A nanobody against RNA polymerase subunit sigma-24

An aspartate with two arginines close by marked this site, with nonpolar side chains and more charges around it. The target was RNA polymerase subunit sigma-24 from an unclassified Acidobacteriota bacterium. Structures and outcomes alike were computed, and no experiment backed them.

Target sequence: MTAQEALFVSRLKANEDAAYDELVRTYSGPIYHVAYRMTGDAAEASDAVQDIFLKIFRNIGGFKGEAALKTWIFKIAFSEILNRLRWWKRRHRYATLSLDESPNGNTPGDGVADGGPTPEEVLQAKEREDAIQQALRRLSHEHRSIIVLRDIEGFSYTEIADVLGISMGTVKSRLARARADLKKSLMRYLSVRYL

Starting nanobody: EVQLVESGGGLVQAGGSLRLSCAASGSILSNYRMRWYRQAPGKQRELVASIGYVGNIEYVDSVKGRFTISRDNAENTLYLQMNSLKPEDTAVYYCWDTIEFLLGLDYWGQGTQVTVSS

The two are predicted to dock like this:
């Protein structure tokens, strides 16, 4: 942990409002993105971000600086996200027979700028993103976590080991299996689209 | 359907600079870990740099401090700024999306040629 990071942590521990504001500005977007990739739901991701920051604020007093602050924050984030996913799975949170939808934003954009993608290209990219997100949701939570950390967020193997609390050997083997499972899911889904 | 087009290469003297661009259609580059690879004549392709969604960046040791990977989400474009170029950097440079790699689309586009003269 750098001297500058240590000073920032001491300001957080001292309950400085400006330090907390800076923390939220720096990490809310990255945490939301991870939460969205893990849950597949914008509302759930937003709720998770709030709970994650509450956990960070409650626990920063016990942060010993043995890891980088970023790693510690994402360890809390993944712990909370995984707890929420396990809670949902146990409760079998199926939609009731009230008709719940996740609309894709069915308003076509006609404001394509010169040199930008056409409306058709925007729609095709969105359909691809939806398929990838659905394939992520079909992965086990452990496989989804490591794909999100490595292949989307770009965390190093050492950082992933620290965030997930697993060995480097487990990172490598789990990633290989997770990638194979994701590939199978994507190939089945996308090859129907690309005949 | 996804197309990644590299550009910005050229001939430059040692010590010079180039900025490579990778423009995408059918994919949103900001959503995934993106990579630059290079292939010198007679050699295997090697990873040069990668950038993740939250700006997590990795470089191969031989380019650290000289190359900078970045992206512009509004333009859906990935960049590689190459400074202090050396003849050893001569190669065809390619960009890749990790998800396209996982799909088994195991062909490379044309890339962009970088040639560094001594």

Numbering ran sequentially along each chain, without an antibody scheme. At the start, binder R33 lay against that aspartate, target D151, near the arginines R150 and R179. Each step made swaps in the parent sequence, the best binder so far, and was compared with it.

The first step paired E58Q with L102I and was predicted to be helpful. In CDR2, residue 58 traded a salt bridge with target R150 for a hydrogen bond to the G154 backbone. In CDR3, leucine had rested only on target R179, whereas isoleucine also reached D151, L182 and K183. The broader fit may have mattered, though neither swap could be credited alone. Both entered the parent sequence.

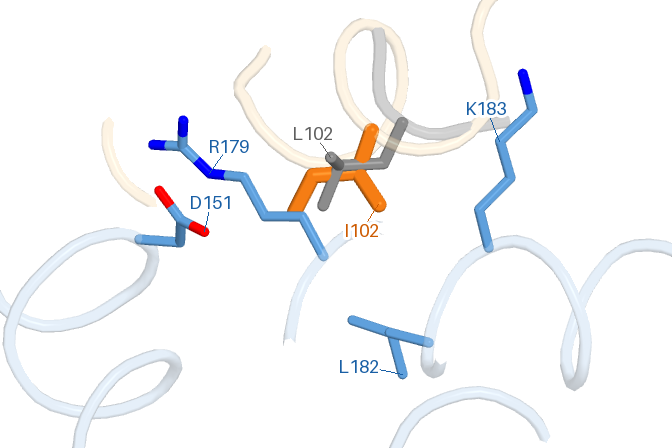
L102I beside target D151, R179, L182 and K183, with the old side chain gray, the new one orange and target residues blue. Throughout, dashed lines are the polar contacts of just the one model drawn; only those that persist from model to model count as bonds in the text.

Y32I with L103F was computed to be unfavorable. The CDR1 tyrosine had spanned target R37, E129, I132 and I152 and hydrogen-bonded to E129, but isoleucine kept only I132. In CDR3, F103 added target L190 to its L186 and M187 contacts. The shorter reach at 32 was a plausible cost, and both swaps were dropped.

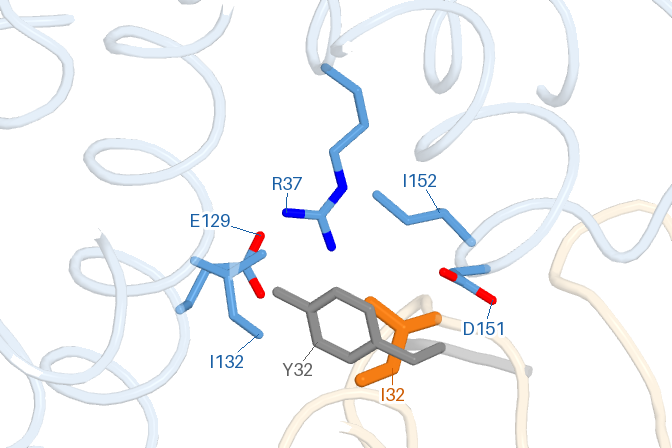
Y32I beside target R37, E129, I132 and I152.

On its own, I102Y was predicted to be harmless. Tyrosine hydrogen-bonded to target D151 and stayed on L182 but left R179 and K183, apparently an even trade. The parent sequence retained isoleucine.

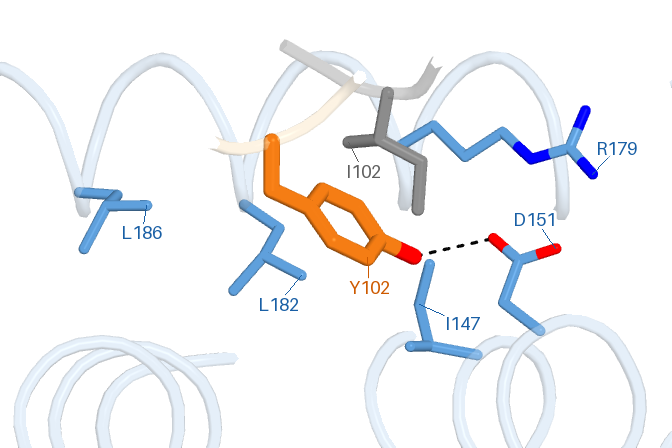
I102Y near target D151, R179 and L182, with the old binder laid onto the new pose.

G26I and Y32R together were predicted to be harmful. Binder G26 had only grazed target E121, and isoleucine found no lasting partner. R32 formed a salt bridge with target E129 but lost I132 and approached R37 and R128, whose repulsion may have outweighed the bridge. Neither swap stayed.

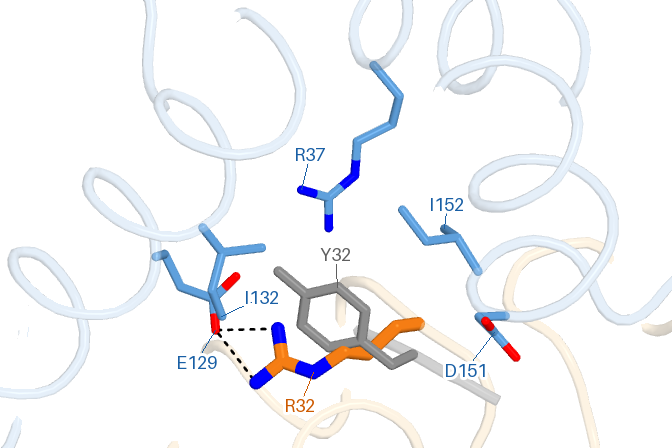
Y32R beside target R37, E129, I132 and I152.

Next came R33E with F101D, computed to be unfavorable. Binder R33 had made a salt bridge with target D151 and a hydrogen bond to the R150 backbone. Glutamate lost both and set its negative charge beside D151, probably a poor exchange despite the nearby arginines. D101 lost phenylalanine's faint touch on target R179. The pair was discarded.

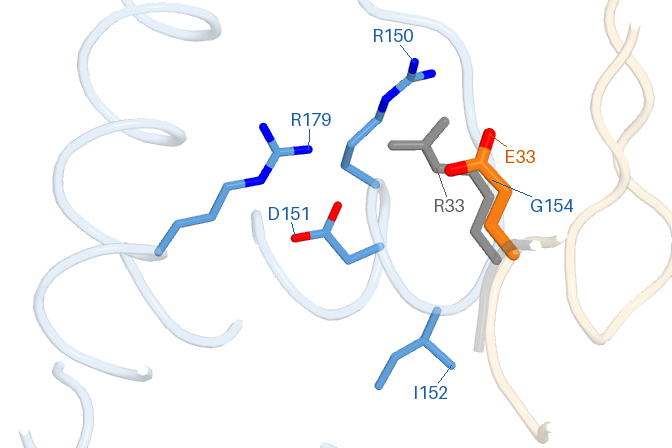
R33E beside target R150, D151 and R179.

The single swap Y32F was predicted to be helpful. Without the hydroxyl, the ring left target R37 and E129, held I132 and I152, and gained D151 and L182. This suggested that settling into the largely nonpolar patch was worth more than the hydrogen bond to E129. F32 joined the parent sequence.

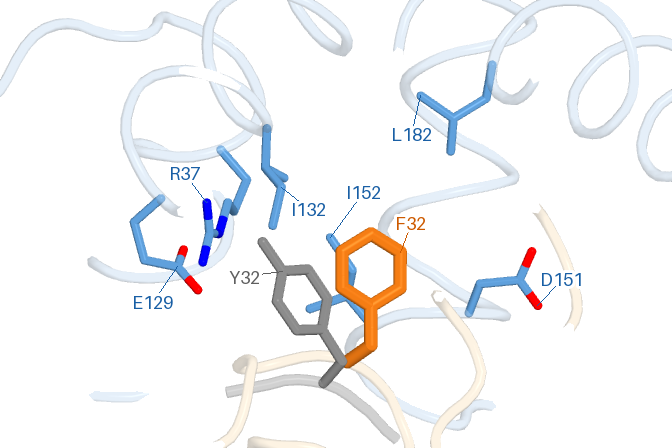
Y32F among target R37, E129, I132, D151, I152 and L182.

G52S with V54D, both in CDR2, was computed to be strongly unfavorable. Residue 52 hardly met the target either way. Valine had rested on target P30 and E153, whereas aspartate moved to H33 and put a like charge near E153. Binder R33 also lost its salt bridge with D151. Repulsion or a displaced loop could have been responsible, and the parent sequence stood.

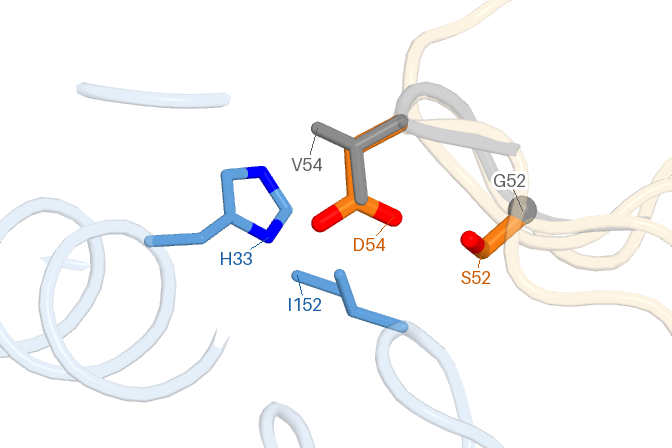
V54D and G52S near target H33 and I152, with the old binder laid onto the new pose.

Combining S27I with G52S was predicted to be very harmful. Residue 27 merely shifted from brushing target R128 to brushing A125. S52 hydrogen-bonded to the target E153 backbone, but binder R33 lost its salt bridge and backbone bond with D151. The shared serine fell under suspicion, since glycine permits close approaches and unusual backbone angles. Both swaps were abandoned.

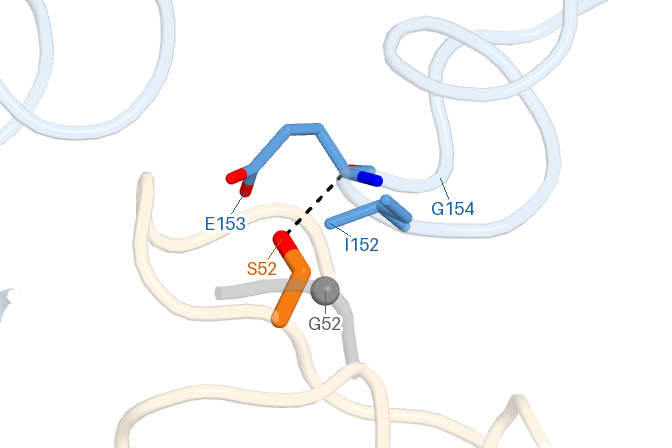
G52S beside target I152, E153 and G154.

N56T was computed to be neutral. Threonine preserved the hydrogen bond to the target E153 backbone and the contact with G154 while giving up K70 and F155, so those partners seemed dispensable. Asparagine remained.

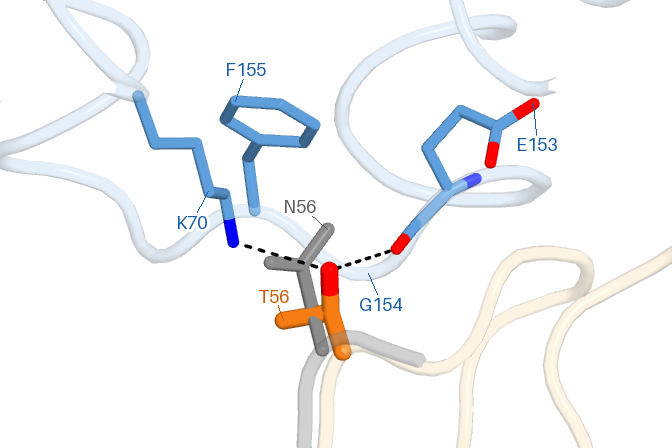
N56T beside target K70, E153, G154 and F155.

F32L with V54I was predicted to be harmless. L32 still bridged target I132 and I152, though it left D151 and L182. I54 added target F74 and F155 to valine's contacts. A loss and a gain may have cancelled, and neither swap was adopted.

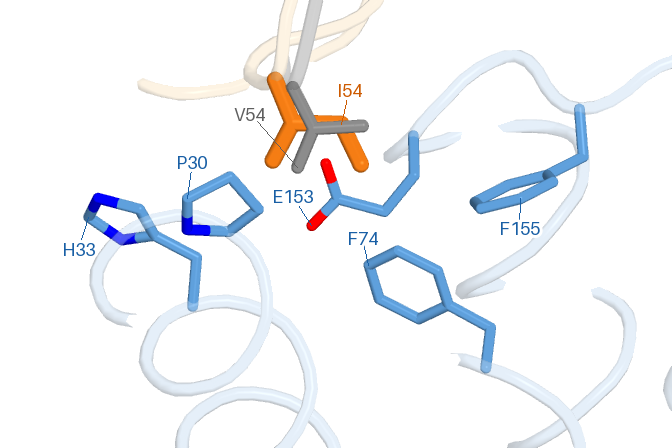
V54I near target P30, F74, E153 and F155.

The pairing of G52I and Y53W was computed to be highly unfavorable. Binder G52 had skimmed target I152, E153 and G154, while Y53 lay on H33 and made a backbone bond with I152. The variant could not be placed reliably, so crowding was only a guess. The parent sequence was unchanged.

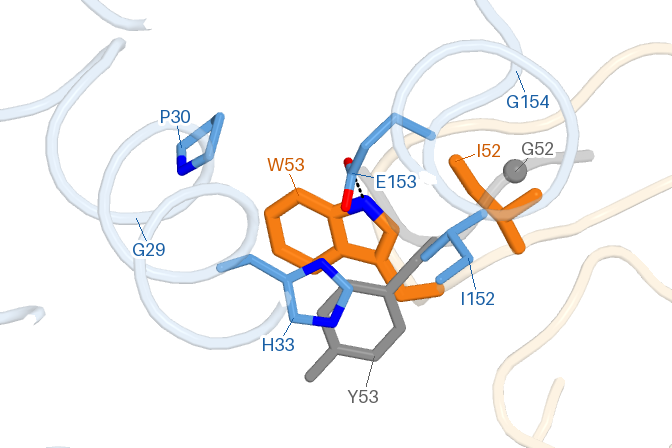
Y53W and G52I with target H33, I152, E153 and G154.

For S30D, the predicted effect was neutral. The CDR1 serine had scarcely reached target R128, while aspartate formed a salt bridge with it and touched I132. Water competes for exposed charges, which may explain the lack of benefit. Serine stayed.

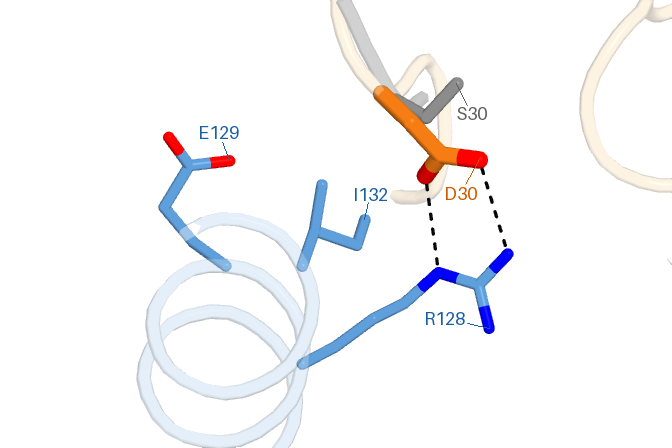
S30D beside target R128, E129 and I132.

N31L together with V54S was computed to be favorable. Asparagine had made only glancing contacts, but L31 settled against target R37, E129 and I132, plausibly using the carbon stems of the charged residues. S54 kept target P30 and the backbone bond to E153 and added hydrogen bonding to that glutamate. Either could have supplied the gain, and both passed into the parent sequence.

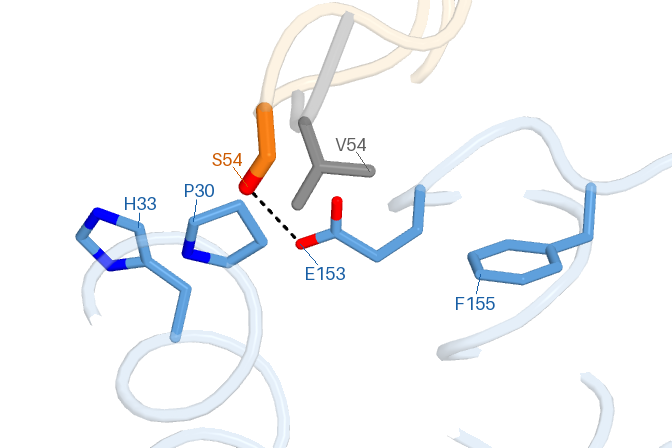
V54S beside target P30, H33 and E153.

L31I with F32R was predicted to be severely harmful. I31 retained leucine's partners, whereas R32 exchanged target I132, D151 and I152 for a salt bridge with E129. Losing the nonpolar contact looked the likelier cause, and the pair was set aside.

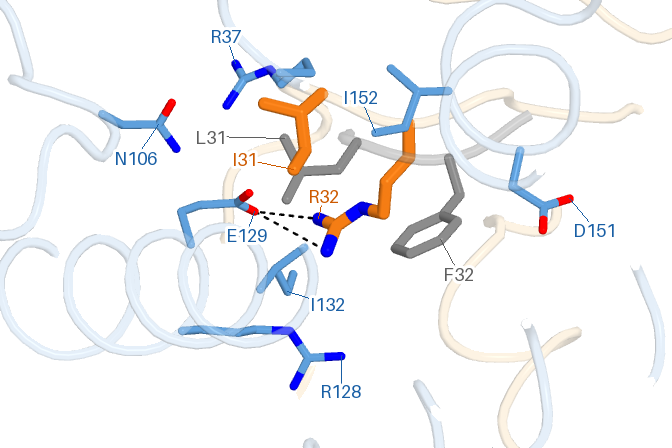
L31I and F32R near target R37, E129, I132, D151 and I152.

The reversal F32Y was computed to be unfavorable. Tyrosine hydrogen-bonded to target R37 and E129 but left D151, and binder L31 lost E129 and I132. The hydroxyl seemed to draw the ring toward the charges at its neighbor's expense. Phenylalanine was retained.

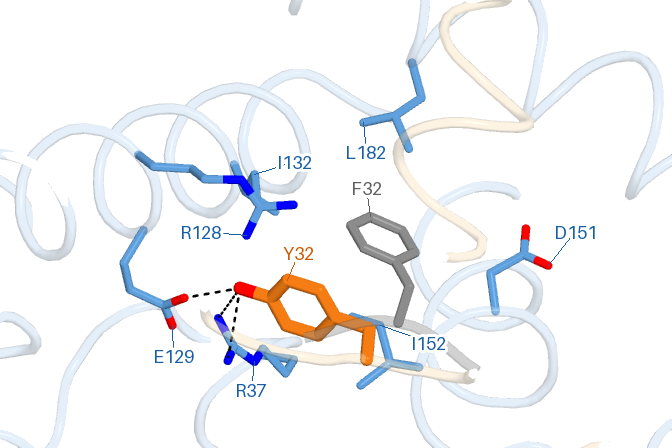
F32Y among target R37, E129, I132, D151 and I152.

N56K and I102E were predicted to be strongly harmful in combination. K56 gained a salt bridge with target E159 but lost the hydrogen bonds to K70 and the E153 backbone. E102 paired with target R179 but left L182 and K183 and brought its charge near D151. The new bridges apparently could not repay those costs, and neither swap was kept.

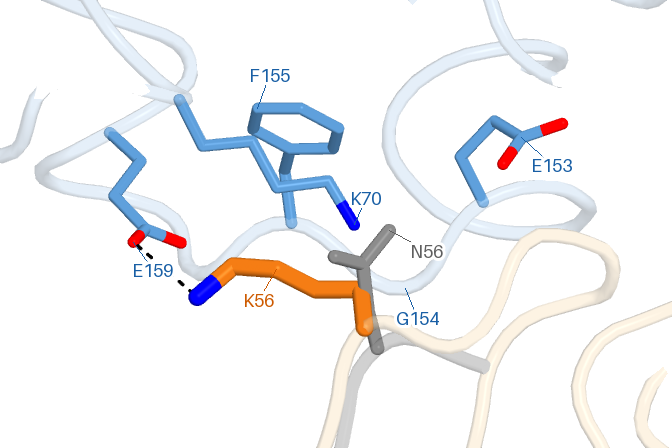
N56K beside target K70, E153, F155 and E159.

R35D with G52L was computed to be very unfavorable. Binder R35 had sat near the like charge of target R150, so an acid might have suited it, but no trustworthy pose emerged and contacts could not explain the result. Position 52 was again the suspect, and the parent sequence stood.

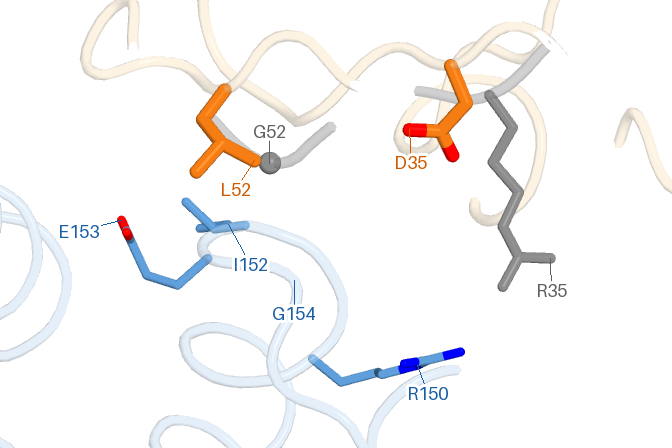
G52L and R35D with target R150, I152, E153 and G154.

I28S with I57K was predicted to be harmless. In CDR1, residue 28 replaced packing against target R128 with a backbone hydrogen bond to it, while residue 57 in CDR2 had no steady partner either way. Both positions seemed tolerant, but the swaps were not carried forward.

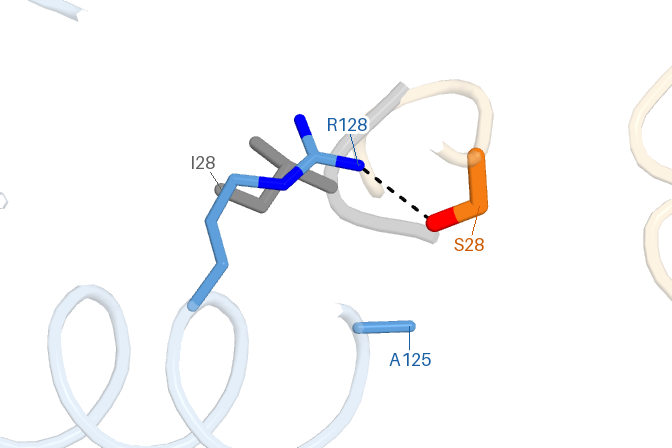
I28S near target A125 and R128, with the old binder laid onto the new pose.

The best design carried N31L, Y32F, V54S, E58Q and L102I. It was computed to be far more favorable than the start, with a confidently modelled interface.

Final nanobody: EVQLVESGGGLVQAGGSLRLSCAASGSILSLFRMRWYRQAPGKQRELVASIGYSGNIQYVDSVKGRFTISRDNAENTLYLQMNSLKPEDTAVYYCWDTIEFILGLDYWGQGTQVTVSS

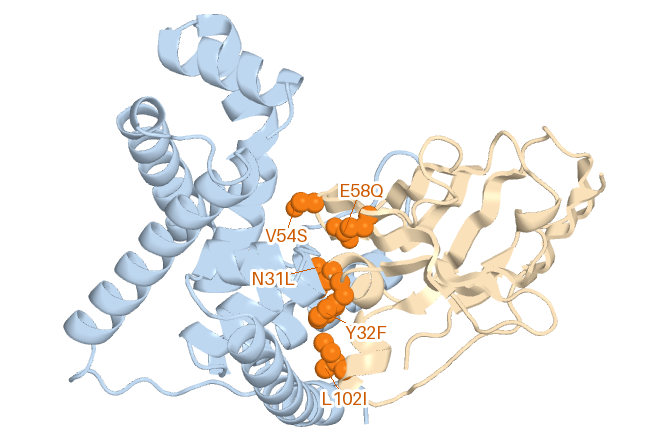
The whole final complex, with the target pale blue, the binder pale orange and side chains that differ from the start as orange spheres.

For this target, the predictions favored a nonpolar side chain at binder position 32 spanning target I132 and I152, with phenylalanine ahead of tyrosine and leucine beside it at 31. Binder R33 paired with target D151, while Y53, S54, N56 and Q58 hydrogen-bonded along target residues 152 to 154, largely through backbone atoms. Small polar residues suited 54 and 56. Uncharged bulk at binder 102 covered target L182, and L103 covered L186 and M187.

The predictions also favored keeping binder G52, since every replacement fared far worse, although always alongside another swap. Designs with arginine at 32 or an acid at 33, 54 or 102 were likewise disfavored, with the same caveat. Despite the site's many charges, a new salt bridge was not worth giving up nonpolar contact in these models.